Interviewer: An arginine on one of the target's helices meets both acidic and greasy side chains of our starting design, an 82-residue minibinder. The target is 30S ribosomal protein S6--L-glutamate ligase from Planctomycetota, or possibly one domain of it.

Target sequence: MHLAVLASGNSWYLNDLRRAAAHRHRIDQVAFDLLRSHLHGSAAQVHSQNRDLAEYSAVLVRTMPPGSLERVVFRMDALAQLEATGTPVINSPRAIESAVDKYLALAKLQAVGLPIPPTVVCQSKDDAMDAFSALGGDVVVKPLFGGEGRGICRIADPDVAFRTFKALLQIDAVLYLQQFIDHEGCDLRLFVVGDEVLGIRRRNPSDWRTNVSRGAIAEPLDITIDLMEIAQRAARAVGAEIAGVDLLDGRDGRRWVLEVNAVPGWKALAETLEMDVAARVLTFIETRVEIQE

Starting design: MKKEILDLAEERLWKLITEAGYTIGYIMGYAVLLNAVPDMADGPDEERLEEVRDELEEILEDDPELAERFFEVLKDVFEEYN

This is the structural model for those sequences.
């Protein structure tokens, strides 16, 4: 299989895919910043630099570099045009767009019956202050876009909340408030690759944020039927074929779906489980390409 | 809660935002600093200050000089008020 990977040239995940591919697959790195599309004739042509992406078996989408809204929209739309001409794009741009938008992702999870923490998303200071109170006065404020627990703040003081919302509105931000779920300092990271689900438990005794980048410790998780069904349903809800699904068990025993990531990392998962996750990703893509053909 | 120290912190930190520019990252860093004020209204707690510094440096990893300026302003607010 000849696979194009949209990633930076120094990506750990690109290197891990190249290692796992060995001599069975050819892996080309292609750049988001060099995506271009030529609209002539009956179909869009999509290149990265001098490489026609339609000539690849598939395109695997990794982390997009920072860009203006206009650049983000064009990159996703160009990949959607490539997908429409028959080239597999994994994940689909539609899935990536759904997953990166925290509001849309949670709405889709709720629509399929998955439990999400009580969340209010609004655009005015008065609505945000009402939501702060209605959510119990202990909330997590998040940017609408972002990941890995970066740029979030737990606020329980109404005077701090008020000033935070005032500041965010200076840049016309959307105000995203989620009830703080009291928990024992751990969460679950599930990794969906086709029909397979892998998982780890992350523990951080010193921080309410439990992701590994904040010093959390990862340990293997046995995937029960219930966990498999939740993870697969969450991935399908956003249309992702390869997904990270974060779950949180509250101190009251309730389980919540926190996030679905359509560009999931697997480094901590692979190390903790002592598994070649990149090889599983490549096997899934190869099967996906063969079925589509 | 001591609204006077929170007002002083808001005034001083917002001035840095105005000089540095309005980005979501800078504003979330500002929120982290404001959120630390009620916890330390009776005087700075070195352990809590270190936690705040670490959180701020992560949010502003692309601008470590601004992160240091923000943190120093917060410390000056506590010194001036107390």
């Amino acid at each position: 299989m000849h696979l194009a990977v949209l990633a930076s040239g120094n990506s750990w995940y690109l290197n891990d895919l190249r290692r796992a591919a060995a001599h069975r697959h050819r892996i080309d790195q292609v750049a988001f910043d060099l995506l271009r599309s030529h609209l002539h004739g009956s179909a869009a042509q999509v290149h990265s630099q001098n490489r026609d992406l339609a000539e690849y078996s598939a395109v695997l989408v990794r982390t997009m570099p920072p860009g203006s809204l206009e650049r983000v929209v064009f990159r996703m739309d160009a990949l959607a045009q490539l997908e429409a001409t028959g080239t597999p794009v994994i994940n689909s741009p539609r899935a990536i767009e759904s997953a990166v938008d925290k509001y849309l992702a949670l709405a889709k999870l709720q629509a399929v019956g998955l439990p999400i923490p009580p969340t209010v998303v609004c655009q005015s200071k008065d609505d945000a202050m009402d939501a702060f109170s209605a959510l119990g006065g202990d909330v997590v404020v998040k940017p609408l876009f972002g990941g890995e627990g970066r740029g979030i703040c737990r606020i329980a003081d109404p005077d701090v909340a008020f000033r935070t919302f005032k500041a965010l509105l200076q840049i016309d931000a959307v105000l995203y408030l989620q009830q703080f779920i009291d928990h024992e300092g751990c969460d679950l990271r599930l990794f969906v690759v086709g029909d397979e689900v892998l998982g780890i438990r992350r523990r951080n005794p010193s921080d309410w944020r439990t992701n590994v980048s904040r010093g959390a410790i990862a340990e293997p998780l046995d995937i029960t039927i219930d966990l498999m069904e939740i993870a697969q349903r969450a991935a399908r809800a956003v249309g992702a074929e390869i997904a990270g699904v974060d779950l949180l068990d509250g101190r009251d025993g309730r389980r919540w779906v926190l996030e679905v990531n359509a560009v999931p990392g697997w480094k901590a998962l692979a190390e903790t489980l002592e598994m070649d996750v990149a090889a599983r990703v490549l096997t899934f893509i190869e099967t996906r390409v063969e079925i589509q053909e | 809660m001591k609204k006077e120290i929170l007002d002083l912190a808001e005034e001083r930190l917002w001035k840095l935002i105005t000089e540095a520019g309005y980005t979501i990252g800078y504003i979330m860093g500002y929120a982290v600093l404001l959120n630390a004020v009620p916890d330390m209204a009776d005087g700075p707690d070195e352990e809590r200050l270190e936690e705040v510094r670490d959180e701020l440096e992560e949010i502003l990893e692309d601008d470590p000089e601004l992160a240091e300026r923000f943190f120093e302003v917060l410390k000056d607010v506590f010194e001036e008020y107390n």

How do the two fit together?

Designer: Every structure and binding verdict here comes from computation, not experiment. That arginine is the target's R163. The binder's first and second helices lie against the target helix carrying it, the second also reaches a neighbouring strand and loops, and the third approaches target R209. Each round edits the best design so far and is compared with it.

Interviewer: Should I27V be considered a gain-of-binding variant?

Designer: Yes, it is predicted to gain binding, and it is carried forward. On the binder's second helix, valine touches target A167, L168 and I171 just as isoleucine does. Binder W14 gains a hydrogen bond to target Q170, while binder L34 leaves R163. Perhaps the shorter side chain lets the helices settle differently.

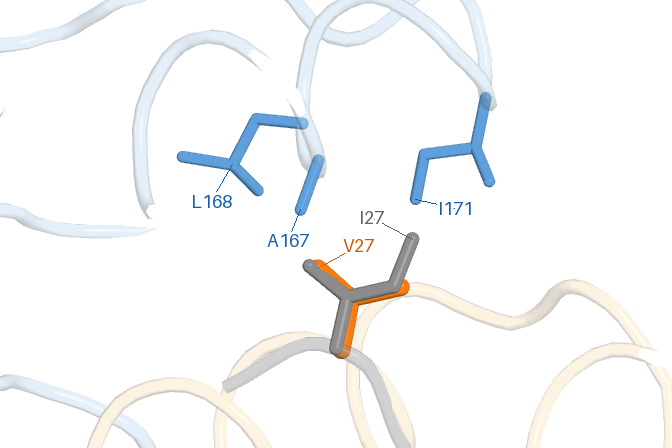
I27V beside target A167, L168 and I171, with the old side chain gray, the new one orange and target residues blue. Only one of the repeated predictions is pictured each time, with dashes for its possible hydrogen bonds; the text follows the consensus of the predictions, so the two can differ.

Interviewer: Is the A31G variant a stronger binder?

Designer: No, it is predicted to be far weaker. Binder A31, in the second helix, rests against target T164, and with glycine the complex cannot be modelled reliably. Removing the methyl group probably costs both a snug contact and helix stability.

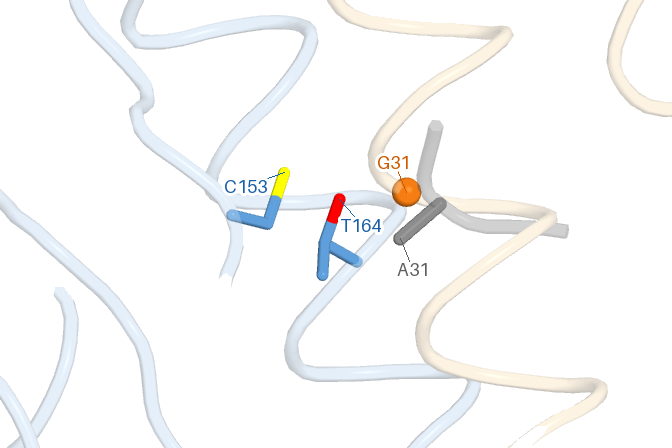
A31G with target C153 and T164.

Interviewer: Does binding get worse or better with D7L?

Designer: Worse, the prediction says. D7, in the binder's first helix, forms a salt bridge with target R163. Leucine still touches the arginine but cannot pair with its charge, which likely explains the loss.

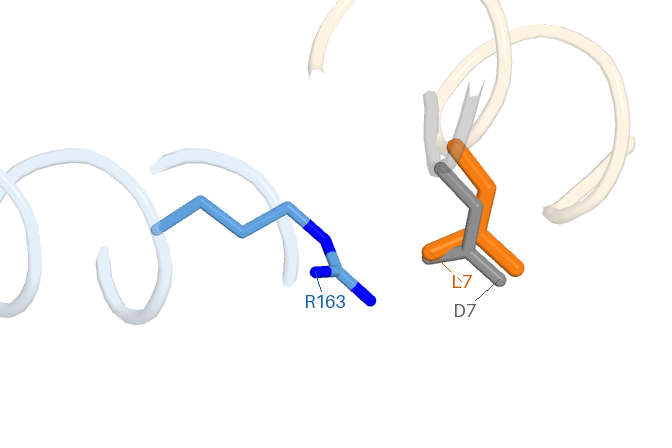
D7L with target R163.

Interviewer: Would M28L be considered an affinity-maturing change?

Designer: No, it erodes predicted affinity severely. Binder M28 reaches from the second helix to the target loop at G151 and I152. The leucine variant has no dependable docked structure, so I can only infer that a shorter, branched side chain fits poorly where flexible methionine sits.

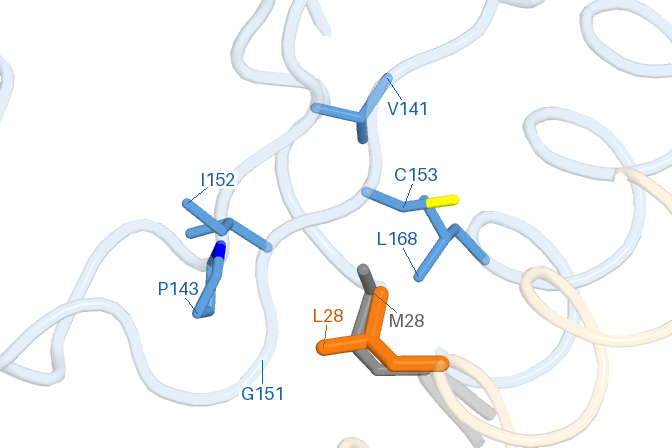
M28L amid target V141, P143, G151, I152, C153 and L168.

Interviewer: Tell me whether I24P gains or loses affinity.

Designer: It loses a great deal of computed affinity. Binder I24, at the start of the second helix, touches target P143 and I171. Proline keeps only I171, and binder W14 loses its hydrogen bond to target Q170. Despite small gains elsewhere, the compact ring seems unable to cover this greasy patch.

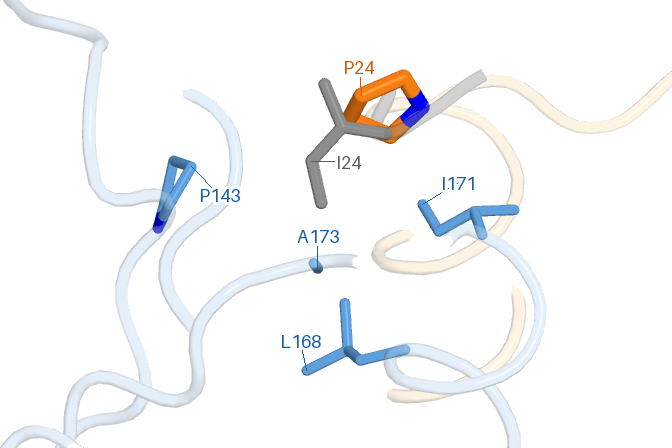
I24P with target P143, L168, I171 and A173.

Interviewer: Is L6M/M28L deleterious to binding?

Designer: Yes, it is predicted to be highly deleterious. Binder L6, in the first helix, lies against target V160 and R163, but the variant's placement is too uncertain to read new contacts. M28L alone already does great harm, so this says little about methionine at position 6.

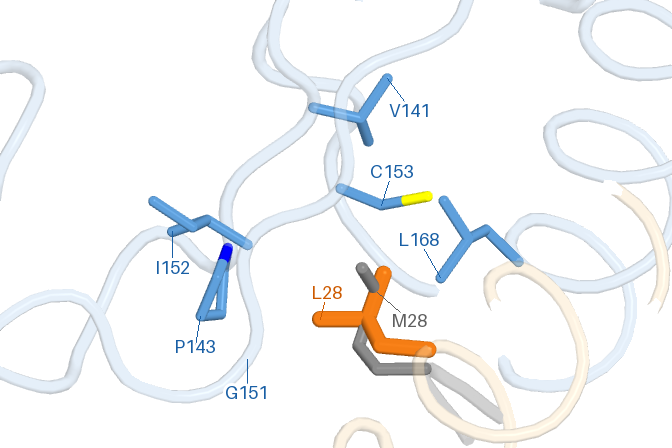
M28L, from L6M/M28L, with target V141, P143, G151, I152, C153 and L168.

Interviewer: Does N35W/E55V count as a gain of binding?

Designer: No, the model shows a large loss. Binder N35, in the second helix, touches target C153 and V160 and hydrogen bonds to the backbone of R154. Binder E55, in the third, forms a salt bridge with target R209. No trustworthy complex emerges. Tryptophan may crowd the strand, and valine has no charge to offer, but I cannot divide the blame.

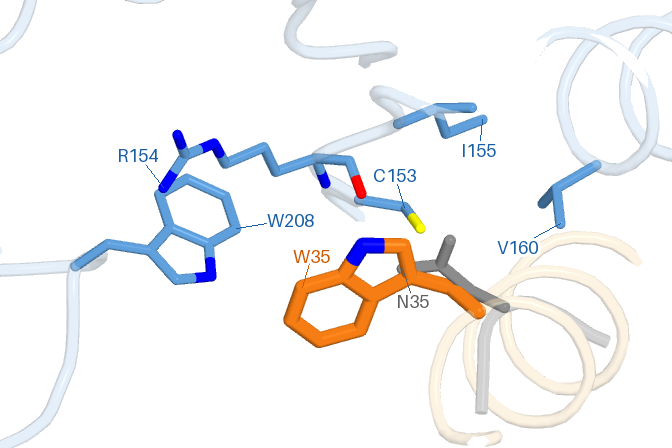
N35W with target C153, R154, I155, V160 and W208.

Interviewer: Is Y22F/N35E a stronger binder?

Designer: No, it is expected to be much weaker. Binder Y22, in the loop before the second helix, leans on target I171, and again the variant has no reliable placement. Phenylalanine keeps the ring, whereas charged glutamate cannot donate a hydrogen bond as asparagine can. That makes position 35 the likelier culprit, though neither edit is tested alone.

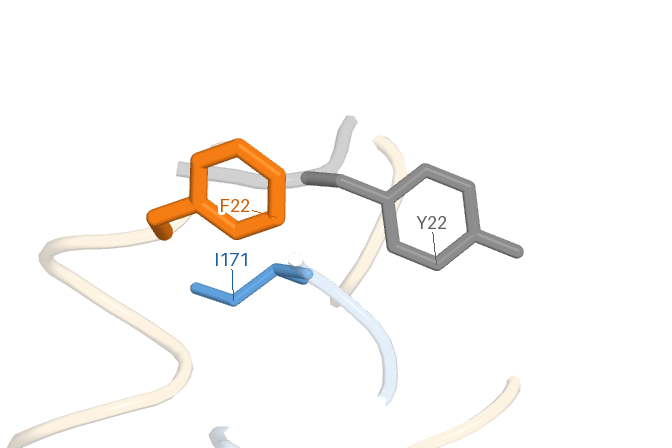
Y22F, laid onto the earlier design's pose, with target I171.

Interviewer: Is binding worse or better with T23S/Y81F?

Designer: Better, by prediction, and both edits stay. In the binder, loop position 23 only grazes target I171 with either side chain, and position 81, in the fourth helix, makes no lasting target contact. Elsewhere, binder K2, L34 and N35 gain contact with target D157, R163 and I155, respectively. The effect looks indirect, and neither edit can take sole credit.

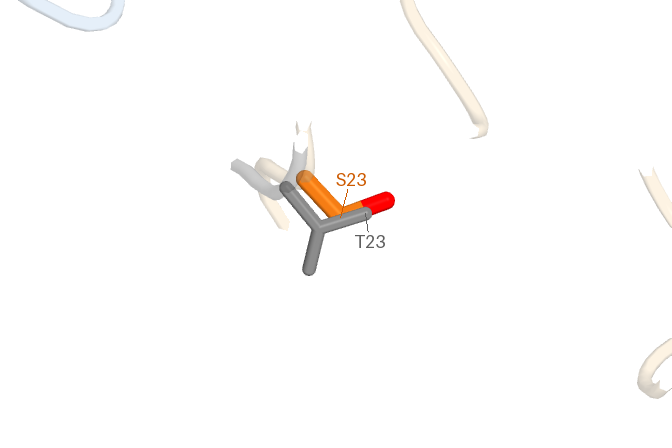
T23S, with no target residue close enough to be drawn.

Interviewer: Would K2R mature affinity?

Designer: No, it erodes modelled affinity. K2, at the start of the binder's first helix, both nestles against target D157 and D159 and forms salt bridges with them. Arginine keeps the bridges without the close fit. Binder K3 leaves target D159 and nears the similarly charged R163, and binder L6 loses target V160. Charge alone is apparently not enough.

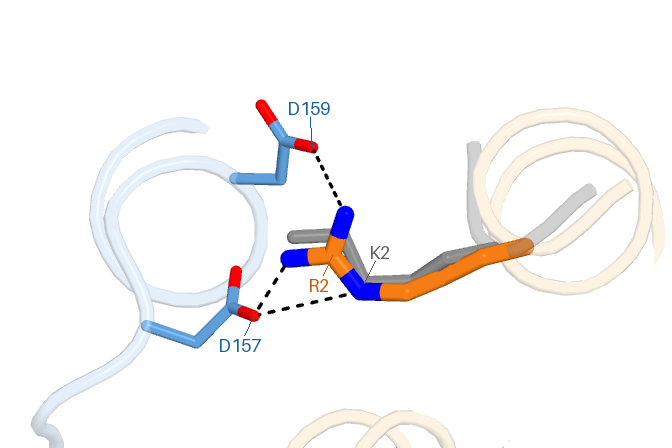
K2R with target D157 and D159.

Interviewer: Does W14M/M28L gain or lose affinity?

Designer: It loses heavily in predicted affinity. Binder W14, in the first helix, covers target A167 and Q170 and hydrogen bonds to the latter, while methionine hardly reaches either. Binder M28 now spans target V141, P143, G151 and I152, of which leucine retains just P143 and G151. Binder V32 and N35 also lose target C153. This supports the idea that methionine's reach matters at 28, but leaves the cost of W14M unresolved.

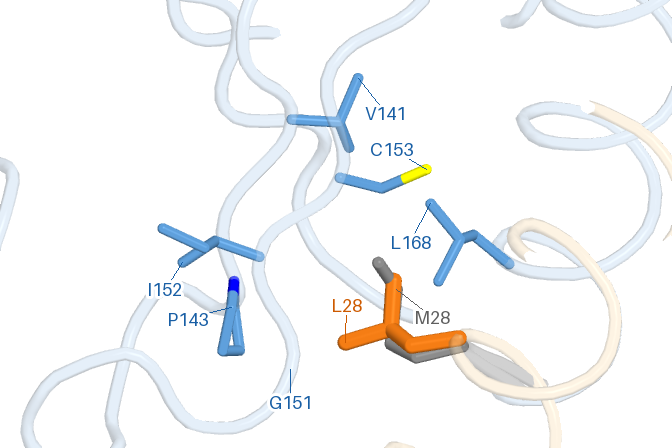
M28L, from W14M/M28L, with target V141, P143, G151, I152, C153 and L168.

Interviewer: Is A31G deleterious on the present best design?

Designer: Yes, strongly so in the prediction. This time there is a structure to read: alanine's firm contact with target T164 gives way to glycine merely brushing C153, V160 and T164. Binder M28 picks up target C153 and L168, but that apparently cannot replace the missing methyl group.

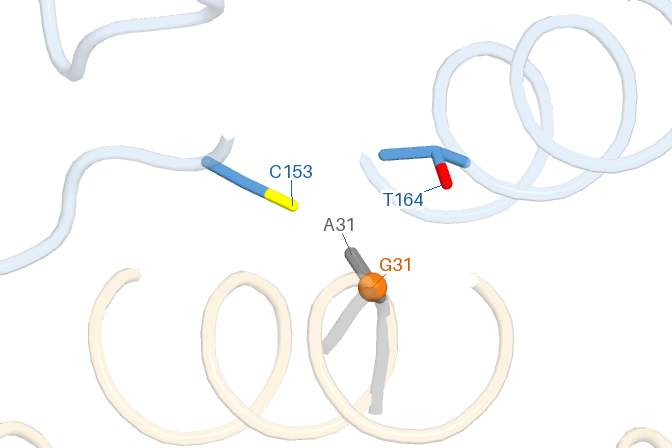
A31G with target C153 and T164.

Interviewer: Should I24P/A31G be considered a gain-of-binding variant?

Designer: No, computed binding falls sharply. Proline again gives up target P143, and glycine again loosens the contact with T164. Binder M28 and L34 gain contacts, but K2, K3 and N35 lose some. Each edit is harmful alone, and neither rescues the other.

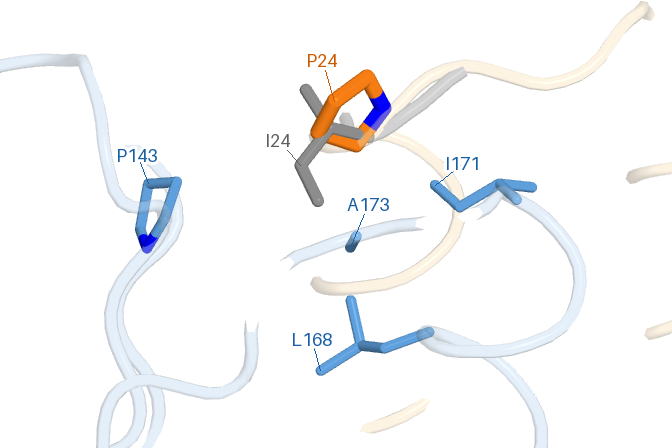
I24P, from I24P/A31G, with target P143, L168, I171 and A173.

Interviewer: Is the G25N/A41P variant a stronger binder?

Designer: Yes, it is predicted to be stronger, and both edits are kept. Binder position 25 lies in the second helix and 41 in the following loop, and neither holds a steady target contact before or after. Binder K2 and K3 actually lose some contact, and K3 approaches target R163, so the interface doesn't explain the gain. Replacing a helical glycine and stiffening a loop might steady the binder's fold.

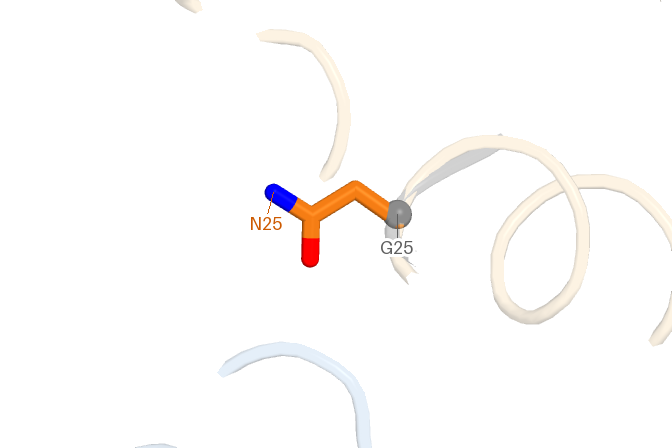
G25N, with no target residue near enough to be drawn.

Interviewer: Does binding get worse or better with D7E/I24Y?

Designer: Worse, according to the model. At binder position 7, the longer glutamate scarcely touches target R163, and the salt bridge is gone. Tyrosine at 24 keeps target P143 and I171, adds L168 and A173, and hydrogen bonds to the backbone of K142. However, binder V32 loses target C153 and binder I59 loses G151. The broken bridge echoes D7L, but tyrosine's bulk could also be shifting the fit.

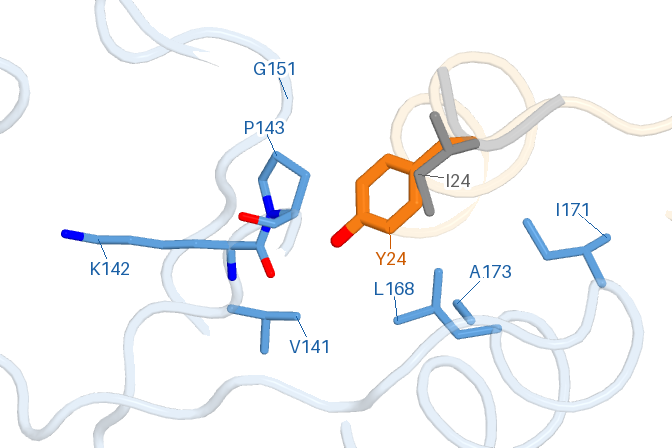
I24Y with target V141, K142, P143, G151, L168, I171 and A173.

Interviewer: Which design is best overall?

Designer: The one carrying T23S/G25N/I27V/A41P/Y81F. Its predicted binding is far better than the start's, and its interface is modelled with confidence.

Final design: MKKEILDLAEERLWKLITEAGYSINYVMGYAVLLNAVPDMPDGPDEERLEEVRDELEEILEDDPELAERFFEVLKDVFEEFN

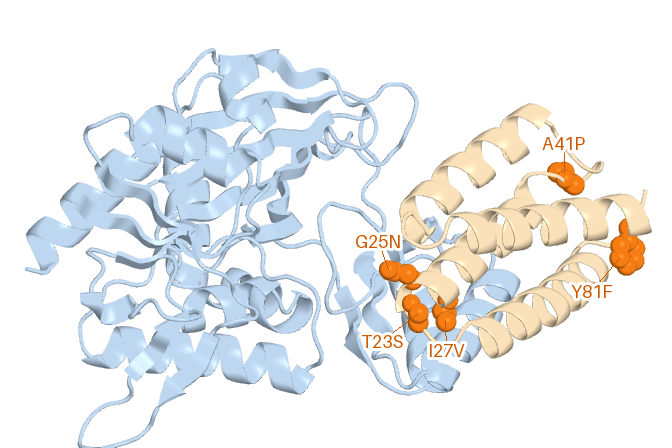
The whole final complex, target pale blue and binder pale orange, with side chains that differ from the start as orange spheres.

Interviewer: What does this target want from a binder?

Designer: The predictions favor a closely fitted, greasy second helix: isoleucine at 24 against target P143 and I171, valine at 27 against A167 and L168, unbranched methionine at 28 reaching V141 and I152, and alanine at 31 against T164.

Around that core, they favor binder K2 by target D157, and binder D7 paired with target R163. The best design also keeps W14, N35 and E55, with polar bonds to target Q170, the R154 backbone and R209, respectively, though these are only ever edited alongside other positions.

They argue against proline at 24, leucine at 28, glycine at 31, arginine at 2 and leucine at 7, and less conclusively against bulk or negative charge at 35. They favor modest trimming at the interface's core only at 27, along with some edits that make little or no target contact.